# Shaping a nanobody against chlorite dismutase

The target is chlorite dismutase from Hyphomicrobiales, possibly a single domain of it: MPSHDNDNVTPVIFRACTFKEPEGRAAEITAVFPAELGAYDANTMSCYAHLGQHGICDVGWYIRTRPATPEEYADLKRELEAAPFGYRFKVYDRMQPWMRTARLAQERSLRGRGA

The starting binder is a 126-residue nanobody: QVQLVESGGGLVQAGGSLRLSCAVSGRTDSILLVGWFRQAPGKEREFVATIVWFIGKPLYADSVKGRFTISRDTAKNMVFLQMNSLKIEDTALYYCAVNTSPGYFNVGKAEDYNYWGQGTQVTVSS

In silico complex, binder last:
């Protein structure tokens, strides 16, 4: 059984942000990559908004959003799975502890070995 | 408080190359992004390229992808924009910009960058 082929999926959590857009109640949908370090520490994650808009978010922003429903995120998921992005997703509805552990490991690697 | 100084602009013929530099100083320990925007007369500022400072990931506007390369030197707090195959429509005032604010931000949105340089002029002639 080739276990490595089964490990080529990208964890993703789709979030809906309503607090920046009070009028109309239309939620902005964001694909969050919870196992991918976004910037200088493990509180940050990479993300994408609609039409391939790349972003960075932190846990403070994340906890103020809600999970997007499958209907809400369907178009963004389709866009990111299509060329040129080509993602193969495993969709989670909430943060898992191992995701933060992965970001911490990436942070430690980039800061180098301790003295 | 972050200060940015751009350099390397000038006059160049179409098809030519220039290399822009941005020196970043001050409180540099909170830098998330260092990027380049440009503004032609009578137009809005346009995203060109940015680099996620800590991890070194470059991101480009479609109009410059394949022609421009952004890089950084973390030891010197410098960011560079190598501009190849320049076109007349690349003529603009080029700004270095920094984001230091946590939260959510779109890398191509000028409003999400909180420190800006004075700009360096790039003029491409036929």
């Amino acid at each position: 059984m080739p276990s490595h082929d089964n490990d080529n999926v990208t964890p993703v959590i789709f979030r809906a942000c309503t607090f920046k857009e009070p009028e109309g109640r239309a939620a902005e949908i964001t694909a969050v990559f919870p196992a991918e370090l976004g910037a200088y520490d493990a509180n940050t994650m990479s993300c994408y908004a609609h039409l391939g808009q790349h972003g960075i978010c932190d846990v403070g922003w994340y906890i103020r959003t809600r999970p997007a429903t499958p209907e809400e995120y369907a178009d963004l998921k389709r866009e990111l799975e299509a060329a040129p992005f080509g993602y193969r997703f495993k969709v989670y509805d909430r943060m898992q502890p191992w995701m933060r552990t992965a970001r911490l490991a990436q942070e430690r690697s980039l800061r180098g070995r301790g003295a | 408080q972050v200060q940015l100084v751009e350099s390397g602009g000038g006059l160049v013929q179409a098809g030519g190359s220039l290399r822009l530099s941005c020196a970043v100083s001050g409180r540099t320990d909170s830098i998330l992004l260092v990027g380049w925007f440009r503004q032609a007369p009578g137009k809005e500022r346009e995203f060109v390229a940015t680099i996620v400072w800590f991890i070194g990931k470059p991101l480009y506007a479609d109009s410059v992808k394949g022609r421009f390369t952004i890089s950084r030197d973390t030891a010197k707090n410098m960011v560079f924009l190598q501009m190849n195959s320049l076109k007349i429509e690349d003529t603009a005032l080029y700004y270095c910009a920094v984001n230091t604010s946590p939260g959510y931000f779109n890398v191509g949105k000028a409003e999400d960058y909180n420190y800006w340089g004075q700009g360096t002029q790039v003029t491409v002639s036929s």

Residues are numbered sequentially along each chain, not by an antibody scheme. The site includes a target strand running from Q53 to D58, a loop spanning E36 to Y40, and helices bearing W61, R64, L110 and R111. The nanobody's CDR3 lies along the strand, while CDR1 and CDR2 face the loop.

None of these binders has been made or tested, so every structure and outcome is computed rather than measured. Each mutant is built from the best design so far, called the working design, and compared with it. All edits are in the binder.

## 1. What do G103→Y and F105→I do together?

The pair is expected to reduce affinity, so the starting sequence remains the working design. Both positions are in CDR3, where the backbone of G103 hydrogen-bonds to target D58, and F105 rests against target I56 while pairing with its backbone. The mutant cannot be placed reliably on the target, leaving the cause unclear.

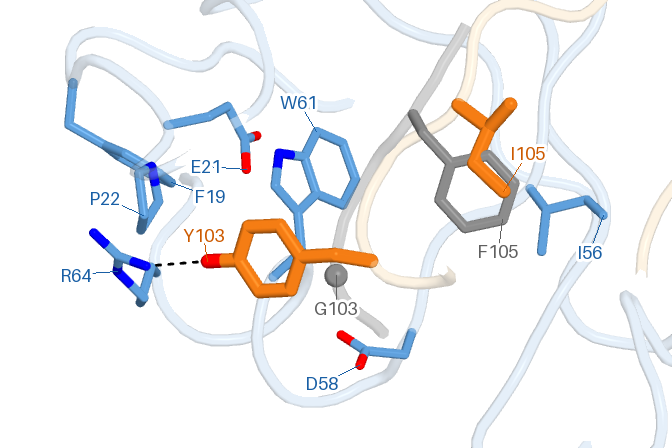
G103→Y and F105→I near target I56, D58, W61 and R64, with old side chains gray, new ones orange and target residues blue. Dashes in these pictures mark polar contacts in a single prediction; only those that persist from model to model count as bonds in the text.

## 2. What if G103→Y is paired with P102→V?

This combination is predicted to diminish binding and is set aside. P102, just before the CDR3 glycine, only grazes target D58. Replacing both residues changes the backbone shapes open to the loop, but the modelled complex is too uncertain to show whether that is the problem.

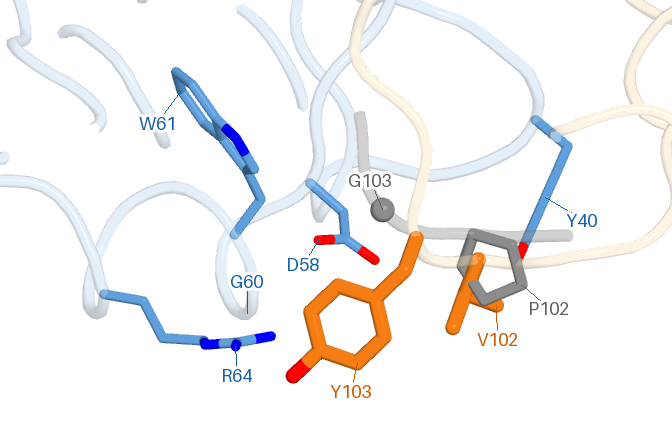
G103→Y and P102→V with target Y40, D58, W61 and R64.

## 3. How does the trio G103→Y, F105→I and V107→L fare?

It is expected to enhance affinity greatly and becomes the working design. Y103 pairs its backbone with target D58, lies against target G60, W61 and R64, and hydrogen-bonds to that arginine. I105 keeps the backbone bond to target I56 but loses the packing there. L107 retains valine's backbone bond and packing with target H54 and also reaches target G55 and I56.

Only V107→L separates this mutant from the first, so leucine makes the difference in this background. Its longer nonpolar side chain may seat CDR3 on the strand and let the tyrosine engage.

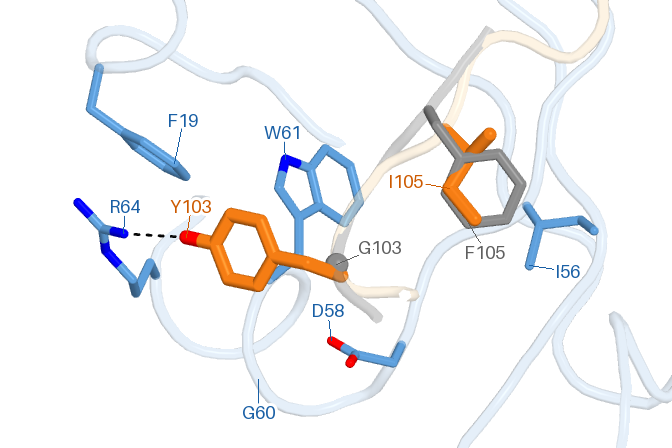
G103→Y and F105→I beside target I56, D58, G60, W61 and R64.

## 4. What does L59→F change?

Predicted binding is essentially unchanged, and the working design keeps L59. This CDR2 residue leans on target H54 as either leucine or phenylalanine. The ring finds no further partner, suggesting that the extra size is tolerated but unused.

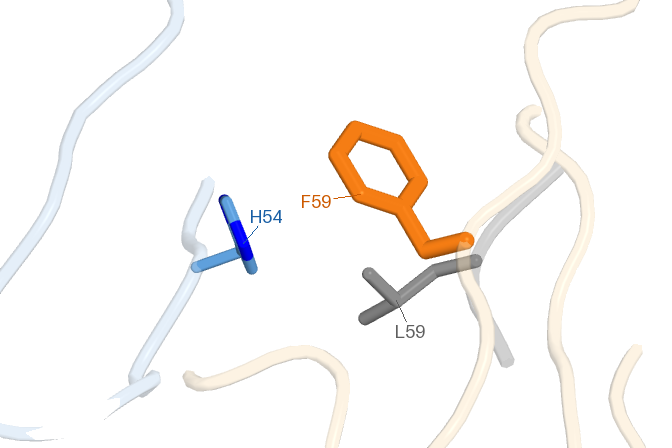
L59→F next to target H54.

## 5. What follows from F54→H, K57→A and P102→L?

Together they are predicted to diminish binding sharply, and none is kept. In CDR2, F54 contacts target L37, A39, Y40, L110 and R111, while K57 forms a salt bridge with target E36. P102 in CDR3 makes only glancing contact. A more polar ring and a missing charge could both weaken CDR2's hold, but no dependable binding geometry emerges, and the edits cannot be judged separately.

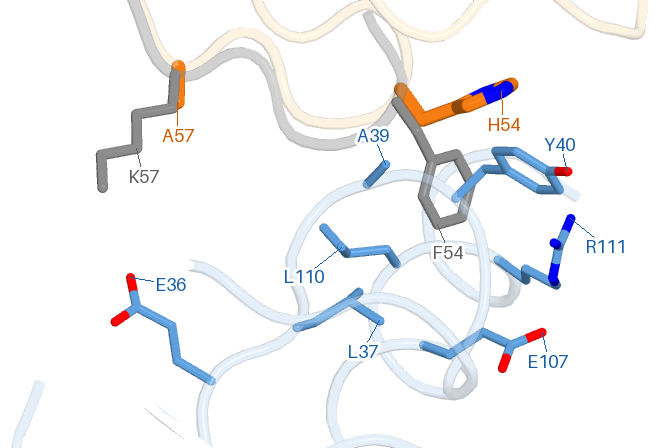
F54→H and K57→A, overlaid on the earlier design's pose, with target E36, L37, Y40, L110 and R111.

## 6. What is the effect of N106→L?

This edit is expected to enhance affinity and joins the working design. The CDR3 asparagine hydrogen-bonds to target Q53 in the starting complex, but after the third mutant it merely packs there. Leucine makes the same contact, probably without the cost of partly burying an unpaired amide.

The surroundings shift too. Binder I105 now touches target I56, binder Y104 leaves target C47 and C57, and binder K109 comes near the like charge of target R25.

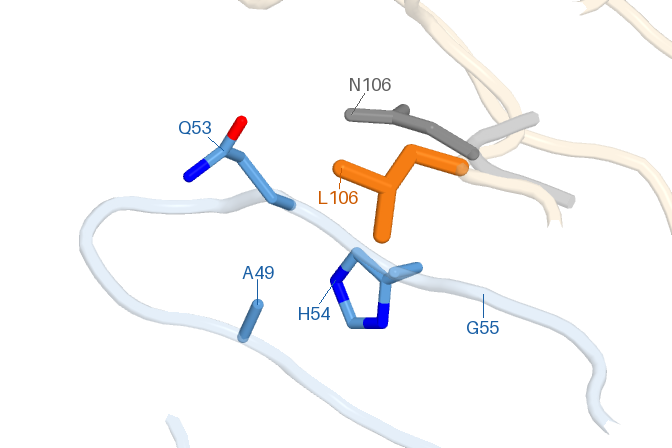
N106→L among target A49, Q53, H54 and G55.

## 7. What happens with F54→R, Y103→G and K109→R?

The set is expected to reduce affinity and is not adopted. Of phenylalanine's target partners, R54 keeps only Y40, losing A39, L110 and R111. G103 preserves backbone bonding to target D58 but has no side chain to meet target G60, W61 or R64. In CDR3, R109 brushes target Q53 where lysine sat near target R25. Lost packing at binder positions 54 and 103 is a plausible cause, though their shares are unknown.

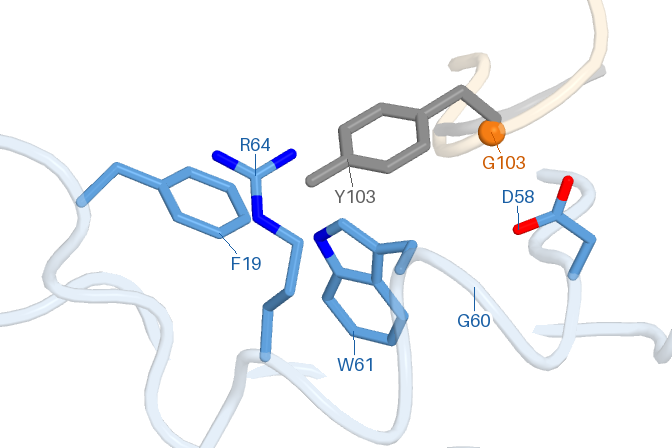
Y103→G with target D58, G60, W61 and R64.

## 8. How do L32→F and K57→Y perform?

Binding is predicted to diminish greatly, so both are dropped. L32 in CDR1 sits against target Y40, and K57 pairs with target E36. Tyrosine cannot replace that salt bridge, and either new ring might crowd the target loop. These remain guesses, because the mutant's position on the target is uncertain.

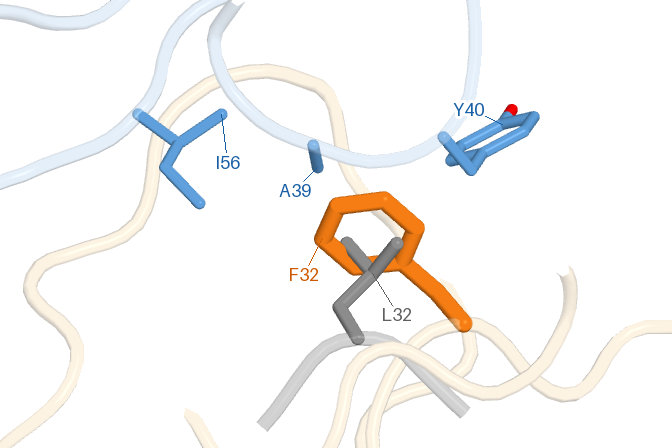
L32→F near target A39, Y40 and I56.

## 9. What comes of V52→A, P102→A and K109→T?

A large reduction in affinity is expected, and the working design stands. V52 in CDR2 packs against target I56, whereas alanine makes no lasting contact. A102, like proline, only skims the surface, and T109 grazes target Q53 instead of approaching target R25. Binder I55 also loses target A39. Shrinking the nonpolar side chains may leave gaps, although no edit is tested alone.

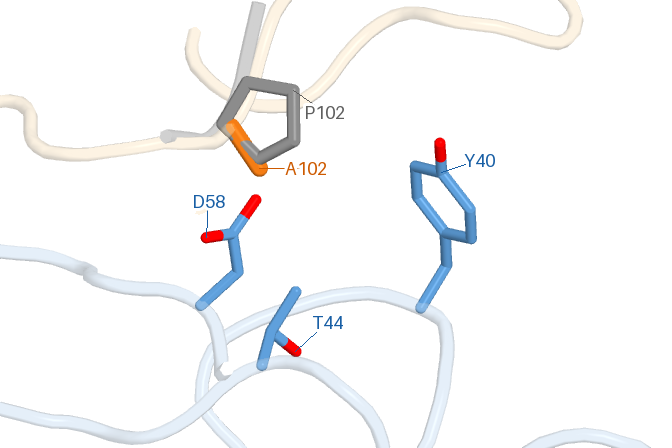
P102→A beside target Y40, T44 and D58.

## 10. What does I55→Y do?

This edit alone is predicted to diminish binding greatly, so I55 stays. The CDR2 isoleucine nestles against target L37, G38, A39 and L110, while tyrosine contacts only L110. A long ring with a polar tip seems to fit poorly against this stretch of loop.

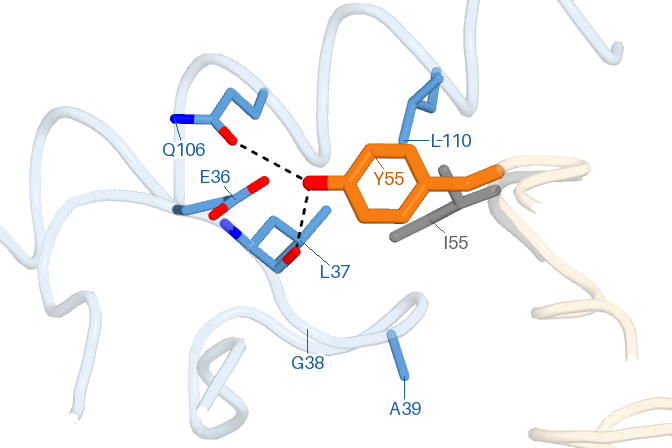
I55→Y with target L37, G38, A39 and L110.

## 11. And F54→S?

Serine is expected to reduce affinity sharply and is discarded. It still touches target Y40 but gives up target A39, L110 and R111, and the neighboring binder I55 loses target L37 and A39. As this is a single edit, it suggests that phenylalanine both bridges the target's loop and helix and steadies its own neighbor.

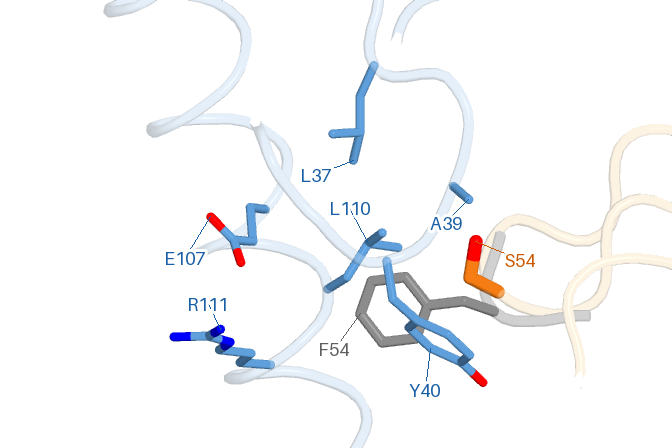
F54→S amid target A39, Y40, L110 and R111.

## 12. How does a mutant with L32→P, L33→K and L107→I compare?

It is predicted to diminish binding by a wide margin and goes no further. In CDR1, L32 contacts target Y40 and L33 lightly touches target I56, while L107 in CDR3 covers target H54 through I56. Proline restricts the backbone, lysine adds charge near a nonpolar residue, and isoleucine branches closer to the backbone than leucine. Any of these might matter, but there is no trustworthy model of the complex to decide among them.

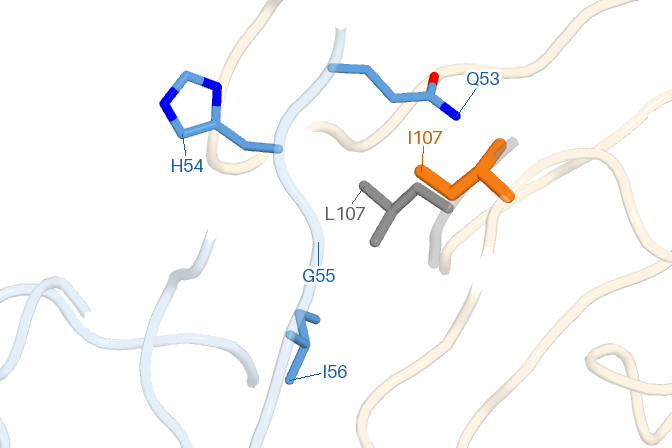
L107→I along target Q53, H54, G55 and I56.

## 13. What about L32→I with P102→V?

The pair is predicted to boost binding, and both edits enter the working design. I32 meets target Y40 just as leucine does. The visible change is in CDR3, where proline's faint contacts give way to valine packing against target T44, I56 and C57.

A compact nonpolar side chain appears to suit that patch, though I32 may also contribute. V102 also appears in the second mutant, which lacks L107 and the other later edits, so any benefit may depend on its surroundings.

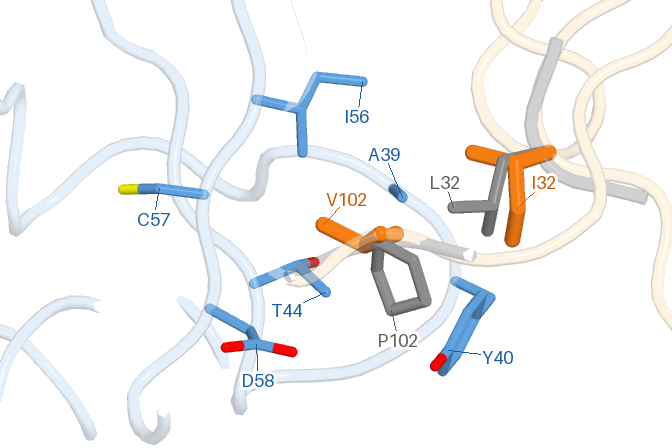
P102→V and L32→I with target Y40, T44, I56 and C57.

## 14. Does V102→I make a difference?

Expected affinity stays about level, and V102 is retained. Isoleucine touches the same target residues, T44, I56 and C57. The patch apparently accepts one more carbon without rewarding it.

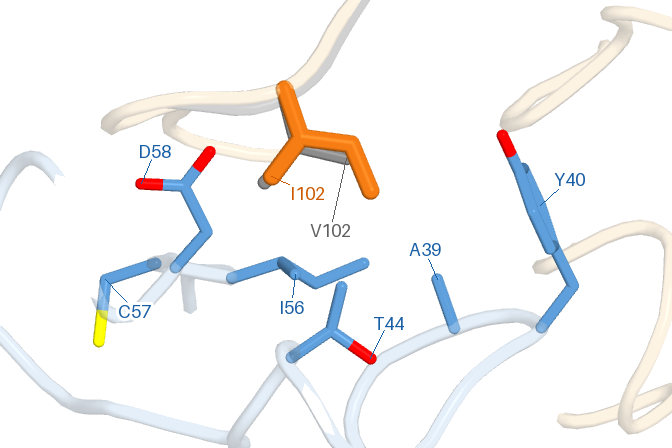
V102→I against target T44, I56 and C57.

## 15. What results from I55→L?

There is little change in predicted binding, and the working design keeps I55. Leucine holds on to target L37 but loses target G38, A39 and L110, so the contacts do not explain the even outcome. Set beside the tyrosine mutant, this suggests that a medium aliphatic side chain matters more here than its exact partners.

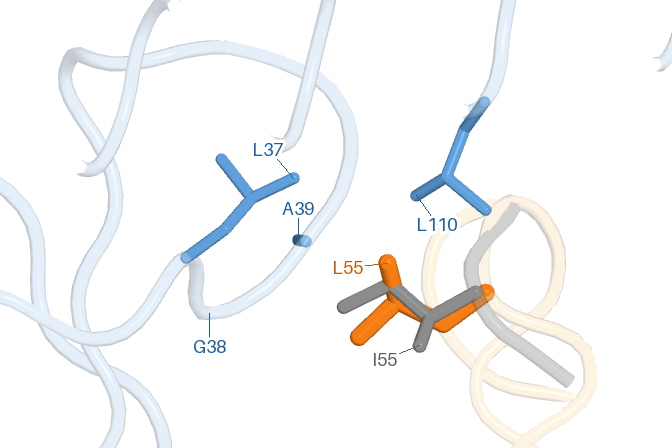
I55→L near target L37, G38, A39 and L110.

## 16. How does F54→E turn out?

Glutamate is expected to reduce affinity, so F54 remains. E54 forms a salt bridge with target R111 and still touches target Y40, but it loses target L37, A39, L110 and A115. Binder I55 also parts from target L37 and A39, and binder K57 loses its salt bridge to target E36. The new charge pair does not seem to repay the loss of broad nonpolar contact.

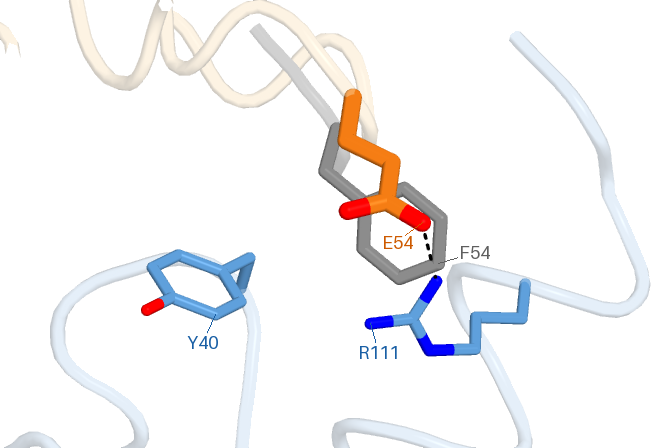
F54→E with target Y40 and R111, the old binder overlaid on the new pose.

## 17. What do V102→H and L106→Y bring?

A steep drop in binding is predicted, and neither edit is carried forward. H102 contacts target T44 and D58 but leaves target I56 and C57, while binder Y103 loses a backbone hydrogen bond to target D58. Y106 keeps target Q53, reaches target A49 and hydrogen-bonds to target E28. The larger rings may disturb CDR3's fit along the strand despite these new contacts, but either edit could be responsible.

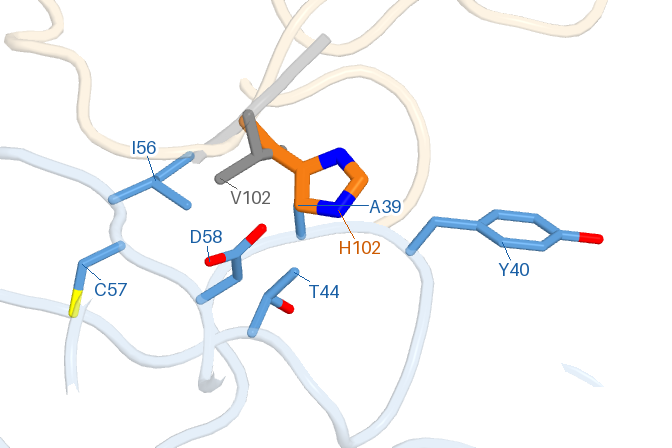
V102→H with target T44, I56, C57 and D58.

## 18. What happens with I32→L and L106→S?

They are expected to reduce affinity greatly, leaving the working design as it is. Position 32 contacts target Y40 with either side chain. S106 only brushes target Q53, H54 and G55, where leucine packs against Q53. The small polar serine is the likelier cause, although the return to L32 may play a part.

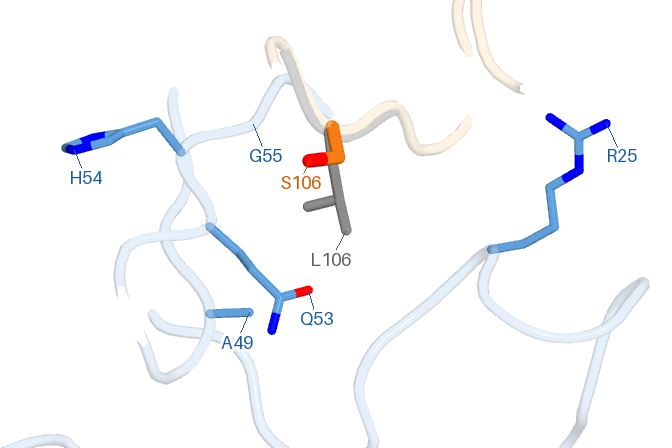
L106→S near target Q53, H54 and G55.

## Which design comes out ahead?

The best is mutant 13, which carries L32→I, P102→V, G103→Y, F105→I, N106→L and V107→L. It is predicted to boost binding greatly over the start, and its interface is modelled with confidence.

Its sequence is: QVQLVESGGGLVQAGGSLRLSCAVSGRTDSIILVGWFRQAPGKEREFVATIVWFIGKPLYADSVKGRFTISRDTAKNMVFLQMNSLKIEDTALYYCAVNTSVYYILLGKAEDYNYWGQGTQVTVSS

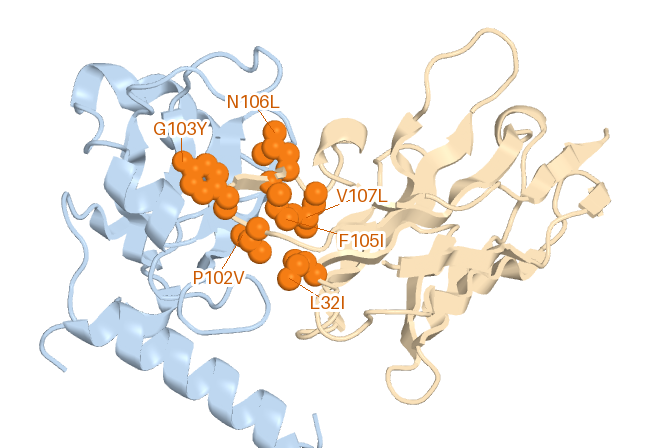
The whole final complex, with the target pale blue, the binder pale orange and side chains that differ from the start as orange spheres.

## What does this target want from a binder?

The predictions favor a CDR3 that pairs with the target strand, through backbone bonds from binder positions 103, 105 and 107 to target D58, I56 and H54. They favor leucine at 107 and 106, and valine or isoleucine at 102. Tyrosine at 103 reaches target W61 and R64 in the favored designs, alongside I105, though neither edit is tested alone.

In CDR2, the predictions favor phenylalanine at 54 to span the target's loop and helix, and isoleucine or leucine at 55. Position 59 accepts leucine or phenylalanine. The best design also has I32 on target Y40, V52 on target I56 and K57 paired with target E36, all with less direct support.

The clearest things to avoid are serine or glutamate at binder position 54 and tyrosine at 55. Combinations that shrink 52, remove the charge at 57, or put histidine at 102 or serine at 106 also lower predicted affinity. Overall, the predictions favor well-fitted nonpolar side chains around intact backbone pairing, and an added hydrogen bond or salt bridge does not appear to make up for losing that fit.